# Fitting a minibinder to HmoA, side chain by side chain

The surface this binder covers lies near the C-terminus of its target, the bacterial heme-degrading monooxygenase HmoA. It is a stretch of short helices and loops where prolines and other nonpolar residues sit beside arginines.

Target sequence: MLTRDTILETAIFDILPGRGGDFEAAIAQALPLLAATEGYLTHRVRRCVEDPNRYLLLVEWRSVADHMEGFRNSPRFPQWRSLIGPFFAVPPQVQHHSFVA

Starting binder, 86 residues: MEYEEALEILKEVFKEAGVPNTIKSQNLILLLVIIIRAIGSPEKLTAEKVLELLDKYAEPDEREFYEKDPELARRIIEKAVERVKQ

Structure prediction before any mutation:
């Protein structure tokens, strides 16, 4: 298949202590905004075993531009940040990764 | 301070500074709210600390805003800090 040319976004969310359940409900509400974006392919959300206040969002995109210009630069992104931002202890760490193996 | 209270202060400060209401200004407002709340205590809340965290966490599109007009960005941040402390 052609997934070797796709981009993996990683987003690390550090959540206010005691707010993890609310964050989980909020991100579930927010994920359709992400998924509606042209170039979105799939996502996974995981909670860190070693630090239960830390979450990892993995999103596969057709390109970096689909994430950065297609999602972040759309009206959906302020909606996304408004839904999940109240639970952040710090702003998220976001990076993009190309295929290696 | 509660998230909504900080959000309303930031919206007012941006409006008074004459910043147009765009997707980019909305995103920057939301980022600044998160940063101000992350600092937490009024004793630690200074314009310098907000600028430090903004520089650490801002994405390229958010950096463009304050890099293109650093004096305006600083004035906005100073006013926001002042009002949050009231």
């Amino acid at each position: 298949m052609l997934t070797r040319d796709t981009i993996l976004e990683t987003a690390i969310f550090d959540i206010l202590p005691g707010r993890g359940g609310d964050f989980e409900a909020a991100i579930a509400q927010a994920l359709p905004l992400l998924a509606a974006t042209e170039g979105y392919l799939t996502h996974r959300v995981r909670r860190c075993v070693e630090d239960p206040n830390r979450y990892l969002l993995l999103v596969e995109w057709r390109s970096v531009a689909d994430h950065m210009e297609g999602f972040r630069n759309s009206p959906r992104f302020p909606q996304w940040r408004s839904l999940i931002g109240p639970f952040f202890a710090v702003p998220p760490q976001v990076q993009h990764h190309s295929f290696v193996a | 301070m509660e998230y909504e209270e900080a959000l309303e202060i930031l919206k007012e400060v941006f409006k008074e500074a004459g910043v147009p209401n765009t997707i980019k200004s909305q995103n920057l407002i939301l980022l600044l709210v998160i940063i101000i709340r992350a600092i937490g205590s009024p004793e630690k809340l200074t314009a310098e600390k907000v600028l430090e965290l903004l520089d650490k966490y801002a994405e390229p599109d958010e950096r463009e805003f304050y890099e293109k007009d650093p004096e305006l960005a600083r004035r906005i941040i100073e006013k926001a800090v002042e009002r949050v402390k009231q």

Every structure and binding effect here is inferred by computation, and none has been observed.

The binder's second helix supplies most of the starting interface, running from target R72 and N73, past P78 and R81, to the F88–P91 loop. The first and third helices add tyrosines, and acidic residues at the start of the fourth pair with target R72. Each trial makes replacements in the binder and is compared with the parent sequence, meaning the best design so far.

## Trial 1: L31F/A38F

Problem: A quick sanity check on L31F/A38F: gain, loss, or wash?

Solution: A large predicted loss. In the parent's second helix, L31 rests against target P91 and A38 against target V90. With phenylalanine at both positions, no reliable complex emerges. The rings may be too bulky for this close approach, though either could be responsible.

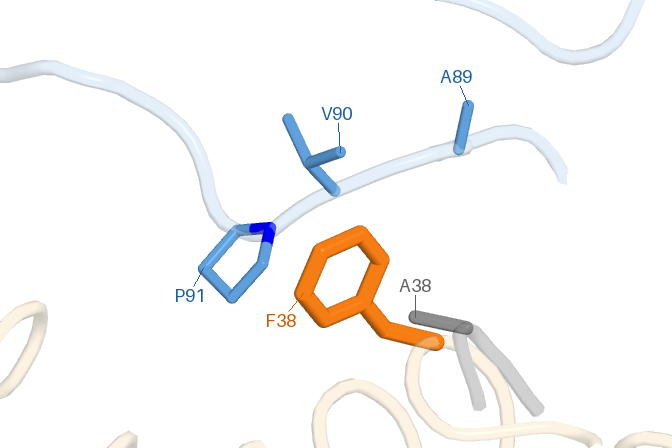
A38F beside target A89, V90 and P91, with the old side chain gray, the new one orange and target residues blue. Here and below, any dashes link polar atoms that lie close in one sampled model; some don't hold up in repeat predictions, and the text doesn't count them.

## Trial 2: L31D/E62W

Problem: Rate L31D/E62W: does it help, hurt, or stay neutral?

Solution: It hurts predicted binding badly. Binder D31 trades leucine's contact with target P91 for a salt bridge to R81. In the fourth helix, W62 gives up glutamate's salt bridge to target R72 and finds no lasting partner. Binder E59 also leaves R72, while Y57 reaches target Q93. The new contacts apparently cannot repay those lost.

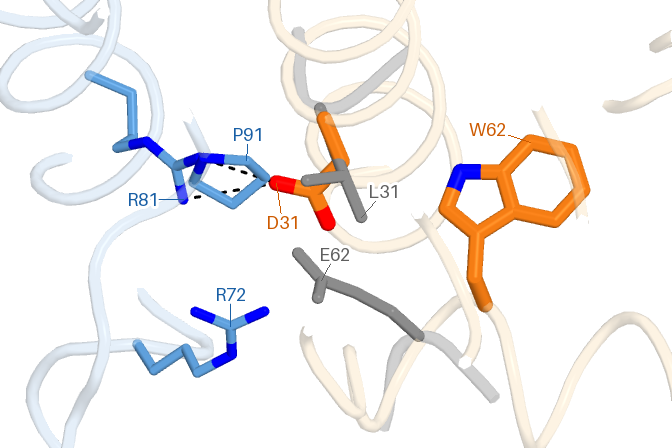
L31D/E62W with target R72, R81 and P91.

## Trial 3: I34V/A38L

Problem: How would binding shift if the binder took on I34V/A38L?

Solution: It would likely weaken sharply. Binder I34, a turn from A38, nestles among target R81, F88, V90 and P91. Shrinking it while enlarging residue 38 leaves the binder without a dependable placement. Side-chain volume may not be transferable between these spots.

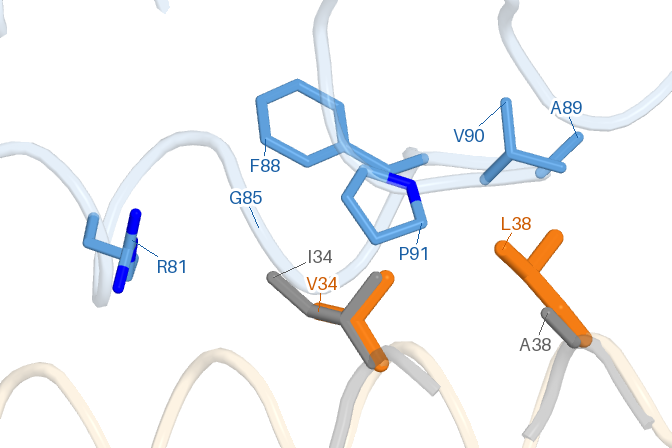
I34V/A38L laid onto the parent's pose, near target R81, G85 and F88–P91.

## Trial 4: K24A/I34F

Problem: Is K24A/I34F a gain, a loss, or a wash?

Solution: A heavy loss is predicted, and the docking becomes uncertain. Binder K24, early in the second helix, only grazes target N73, whereas I34 is central to the interface. Crowding by the rigid ring at 34 is therefore the likelier explanation, although the pair does not prove it.

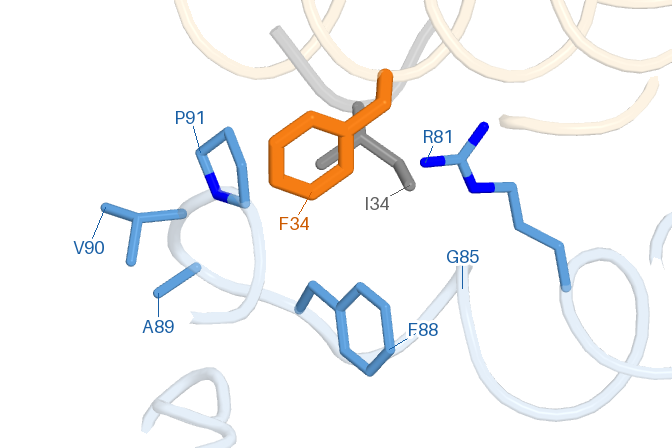
I34F with target R81, G85 and F88–P91.

## Trial 5: A38P

Problem: Does A38P help, hurt, or make no difference?

Solution: It hurts the prediction greatly. The binder's contact with target V90 disappears, and P38 merely brushes F88 and A89. Proline lacks the backbone NH used for helical hydrogen bonding, so it may distort this late part of the helix. This lone replacement shows that position 38 is sensitive in its own right.

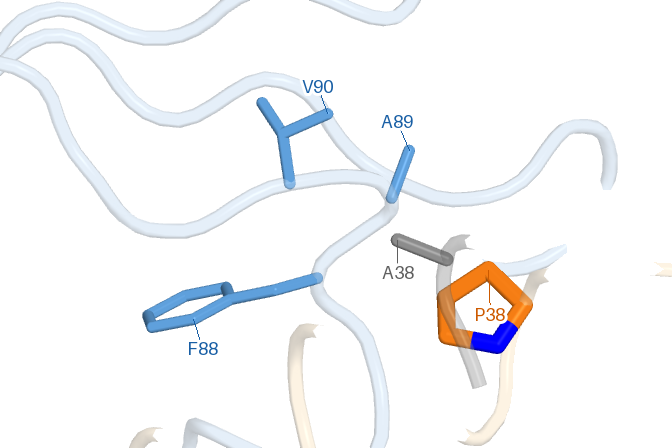
A38P with target F88, A89 and V90.

## Trial 6: K24M/Y57R

Problem: What would K24M/Y57R do to binding?

Solution: It would likely weaken it severely, and no convincing complex is found. Besides changing the peripheral K24, this trial removes the third-helix tyrosine that leans against target P91. Aromatic rings pair well with proline, and a flexible, charged arginine may be a poor substitute.

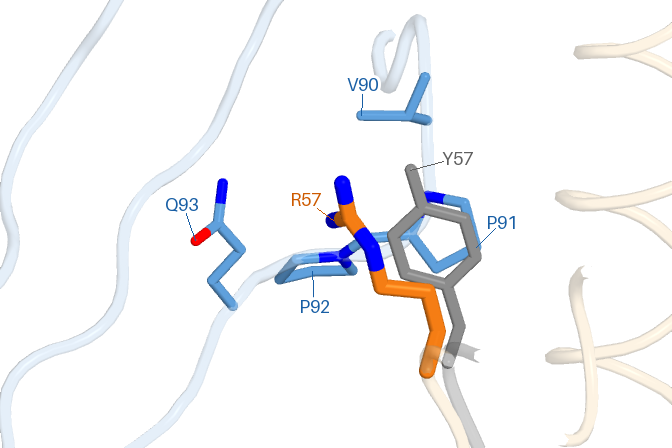
Y57R with target V90, P91, P92 and Q93.

## Trial 7: Q26E/I34M

Problem: A quick check on Q26E/I34M: gain, loss, or wash?

Solution: A predicted wash, and the parent sequence stays. In the second helix, E26 lies against target P78 just as the similarly shaped glutamine does. Binder M34 keeps target R81, F88 and P91 but lets go of V90. Methionine's flexibility may let it fit about as well as isoleucine.

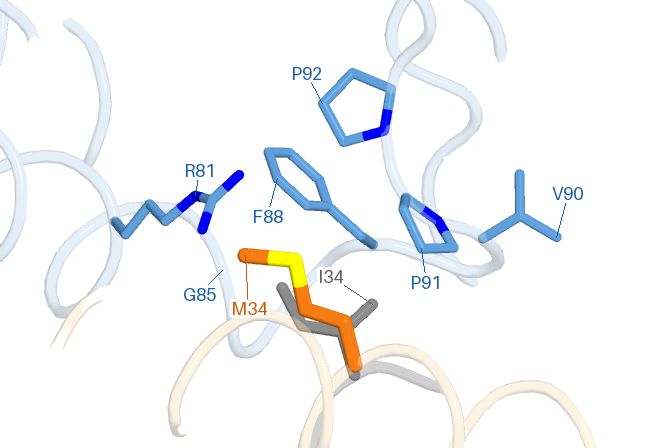
I34M with target R81, G85, F88 and V90–P92.

## Trial 8: K24W/A38E

Problem: Rate K24W/A38E: helpful, harmful, or neutral?

Solution: Very harmful to predicted binding, with no trustworthy placement. Tryptophan adds bulk near target N73, and glutamate puts a charge where alanine meets the nonpolar target V90. Either could be at fault, but every departure from A38 so far accompanies a large loss.

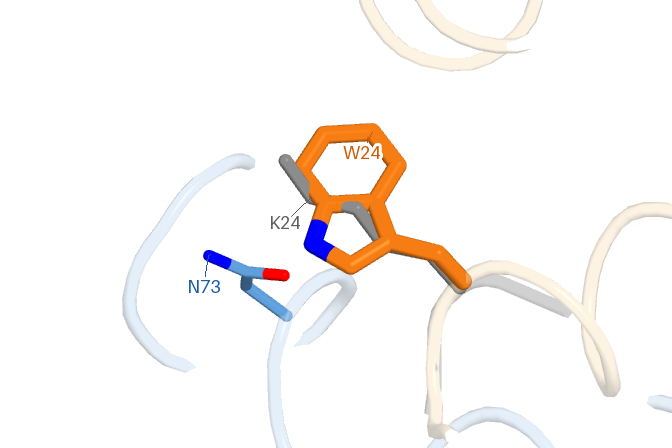
K24W laid onto the parent's pose, beside target N73.

## Trial 9: K24P/I34T

Problem: How would binding shift with K24P/I34T?

Solution: It would probably strengthen, and this becomes the parent sequence. Binder P24 skims target N73 as lysine does, and proline is generally easier to accommodate near the start of a helix. Binder T34 retains target F88, V90 and P91 but no longer presses against R81. Threonine keeps isoleucine's branched shape in a smaller, more polar form, which may suit a nonpolar patch bordered by arginine. The credit belongs to the pair.

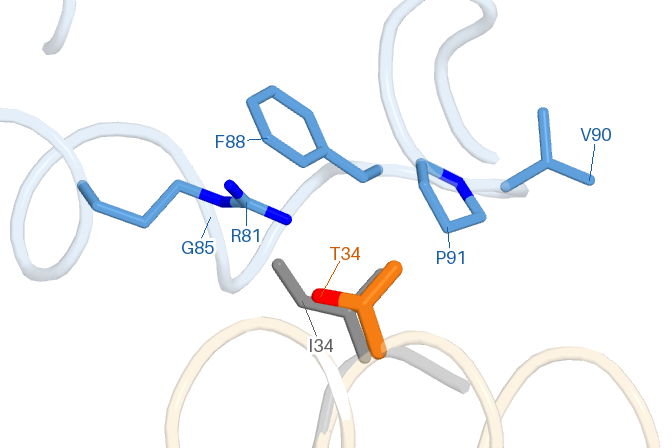
I34T with target R81, G85, F88, V90 and P91.

## Trial 10: Y3P

Problem: Gain, loss, or wash for Y3P?

Solution: A large computed loss. Binder Y3, in the first helix, covers target G85 and P86, and with proline there the complex no longer settles reliably. Glycine leaves room for a broad ring to approach, and proline probably cannot reach across that space.

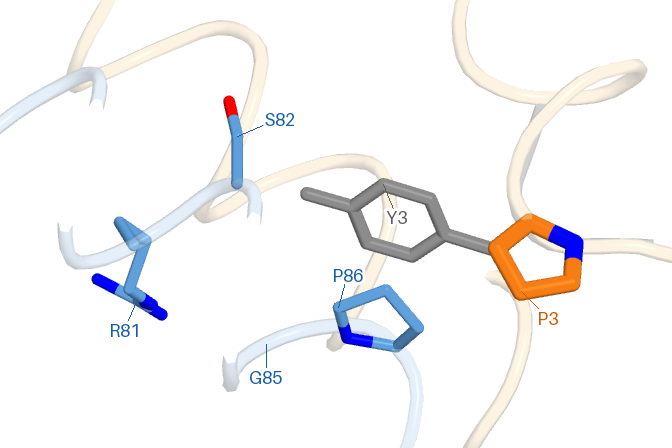
Y3P with target R81, S82, G85 and P86.

## Trial 11: I29T

Problem: Does I29T help, hurt, or leave things level?

Solution: It helps predicted binding and is carried forward. Neither residue at this second-helix position holds a contact with the target. Elsewhere, binder T34 gains a hydrogen bond to target R81, and binder P60 meets target M68. A small adjustment in how the helices sit could explain this indirect effect.

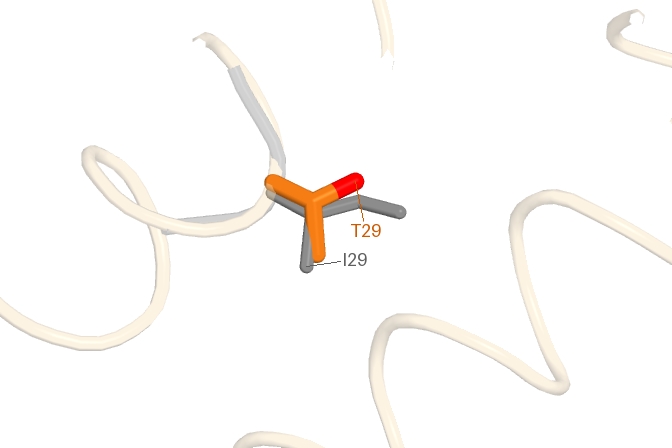
I29T, with no target residue close enough to draw.

## Trial 12: Y3L/A38L

Problem: How would binding respond to Y3L/A38L?

Solution: It would likely weaken a great deal, and the binder's placement becomes unclear. Leucine removes the aromatic face over target G85 and P86 and adds bulk against target V90. Both positions have proved sensitive alone, so staying nonpolar may not be enough without the matching shape.

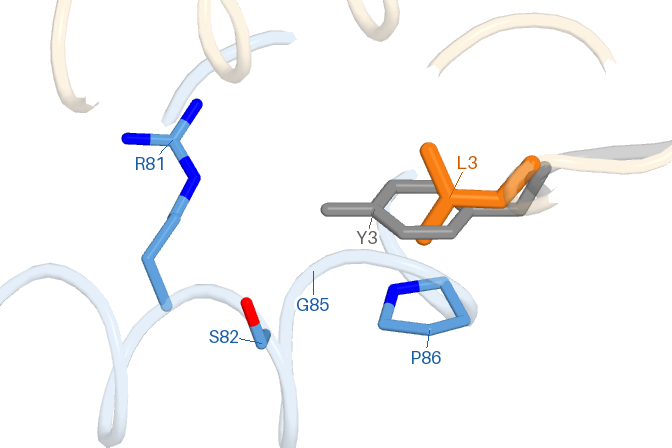
Y3L laid onto the parent's pose, near target R81, S82, G85 and P86.

## Trial 13: N27Q/T34D

Problem: A sanity check on N27Q/T34D: gain, loss, or wash?

Solution: A steep predicted loss. In the second helix, Q27 preserves asparagine's hydrogen bond to the target R72 backbone and its contact with F77, and also leans on R72. Binder D34 turns the hydrogen bond with target R81 into a salt bridge and keeps P91, but abandons F88 and V90. Binder P60 loses target M68. As in trial 2, a salt bridge to R81 seems poor compensation for nonpolar contact, though Q27 may share the blame.

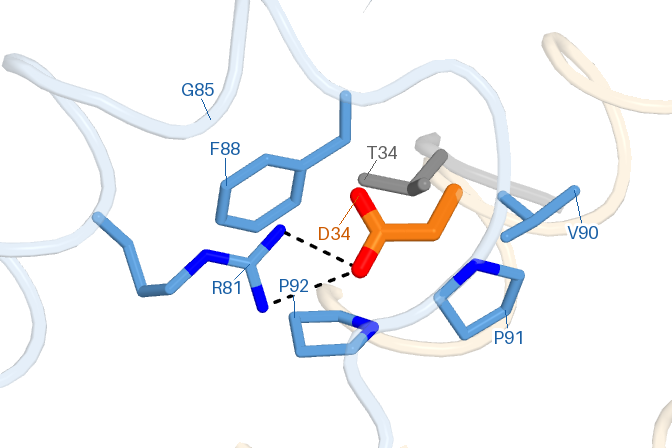
T34D with target R81, G85, F88 and V90–P92.

## Trial 14: E5K/T34M

Problem: Rate E5K/T34M: help, harm, or neither?

Solution: Substantial predicted harm. Binder position 5, in the first helix, stays clear of the target with either charge. M34 touches target R81, F88, P91 and P92, but forfeits V90 and the hydrogen bond to R81. Methionine roughly matches isoleucine in trial 7, but here it displaces a threonine with a polar partner, which may explain the difference. An indirect effect of K5 remains possible.

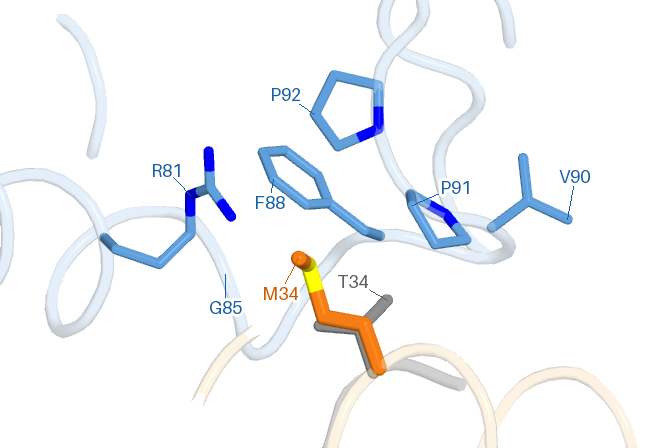
T34M with target R81, G85, F88 and V90–P92.

## Trial 15: N27V

Problem: How would binding shift if the binder took on N27V?

Solution: It would likely weaken drastically, with no well-defined complex. Binder N27 hydrogen-bonds to the backbone of target R72 while resting against F77. Valine offers nonpolar surface but no side-chain hydrogen bond, suggesting that the amide helps anchor this end of the helix.

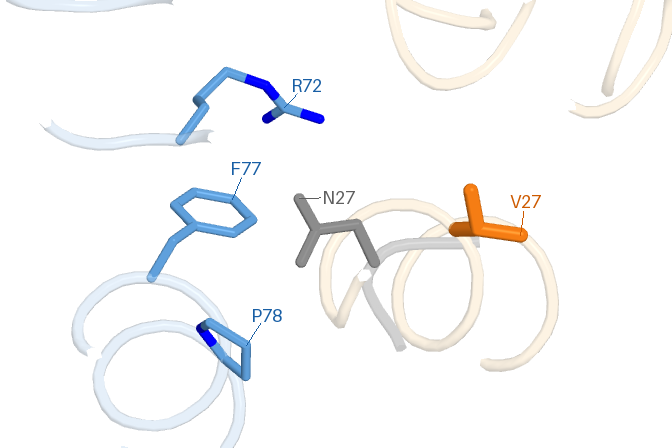
N27V laid onto the parent's pose, near target R72, F77 and P78.

## Trial 16: V13A/F65Y

Problem: Is V13A/F65Y a gain, a loss, or a wash?

Solution: A predicted gain, giving a new parent sequence. These positions, in the first and fourth helices, have no persistent contact with the target before or after. Yet binder Y57 now reaches target V90, E59 reaches V94, and D61 reaches M68. The binder may be settling differently, but the contacts do not reveal which replacement is responsible.

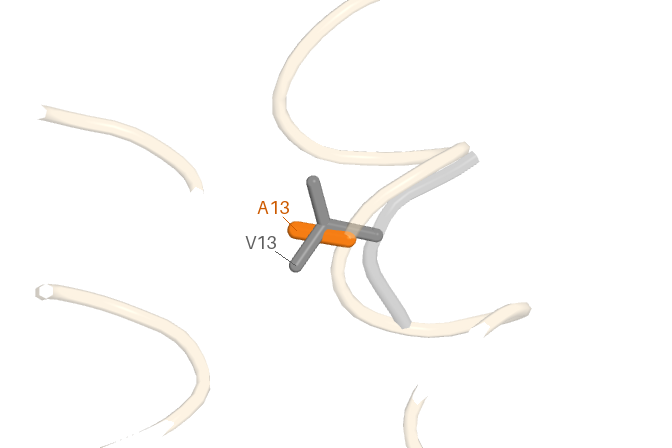
V13A, with no target residue near enough to draw.

## Trial 17: T34E/E59D

Problem: Does T34E/E59D help, hurt, or stay neutral?

Solution: It hurts predicted binding severely, leaving no credible docking. Glutamate brings length and charge to the spot where threonine fits among target R81, F88, V90 and P91. Aspartate shortens the binder loop residue that touches target R72 and V94. Either may matter, though the result echoes the other acidic replacement at 34.

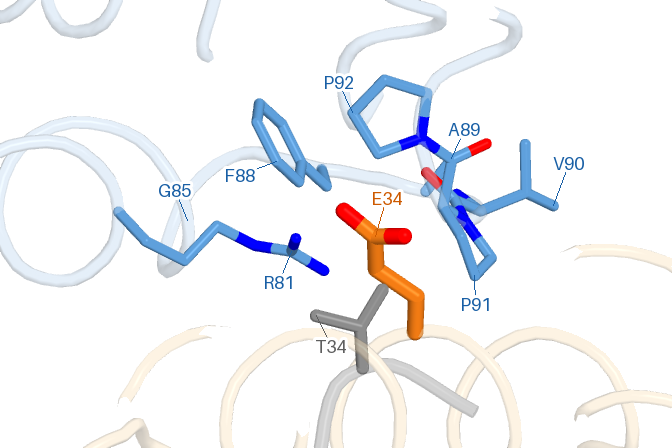
T34E laid onto the parent's pose, near target R81, G85 and F88–P92.

## What this target wants

The best design comes from trial 16 and carries V13A/K24P/I29T/I34T/F65Y. It is predicted to bind far better than the start, with a confidently modelled interface.

Final binder: MEYEEALEILKEAFKEAGVPNTIPSQNLTLLLVTIIRAIGSPEKLTAEKVLELLDKYAEPDEREYYEKDPELARRIIEKAVERVKQ

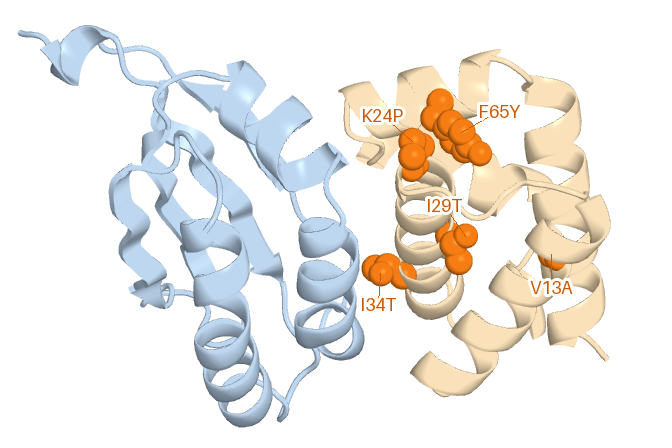
The final complex, with the target pale blue, the binder pale orange and side chains that differ from the start as orange spheres.

The predictions favor a close fit between the binder's second helix and the target's F88–P91 loop. That means a small alanine at 38 against V90, nonpolar L31 and I35 against P91, and a compact threonine at 34 that also hydrogen-bonds to R81. Binder I23, Q26 and L30 cover target P78, while R37 hydrogen-bonds to the P86 backbone.

Around this core, they favor binder tyrosines at 3, over target G85 and P86, and at 57, over V90 and P91. Target R72 is best served by binder N27 bonding to its backbone and by acidic D61 and E62 pairing with its charge, with E59 alongside. Positions away from the interface, such as binder 29, can also improve the modelled fit.

The predictions argue against proline at binder positions 3 and 38 and valine at 27. From paired replacements, and so less firmly, they also discourage bulk or charge at 31 and 38, an aromatic or acidic residue at 34, and giving up nonpolar contact for a salt bridge to target R81.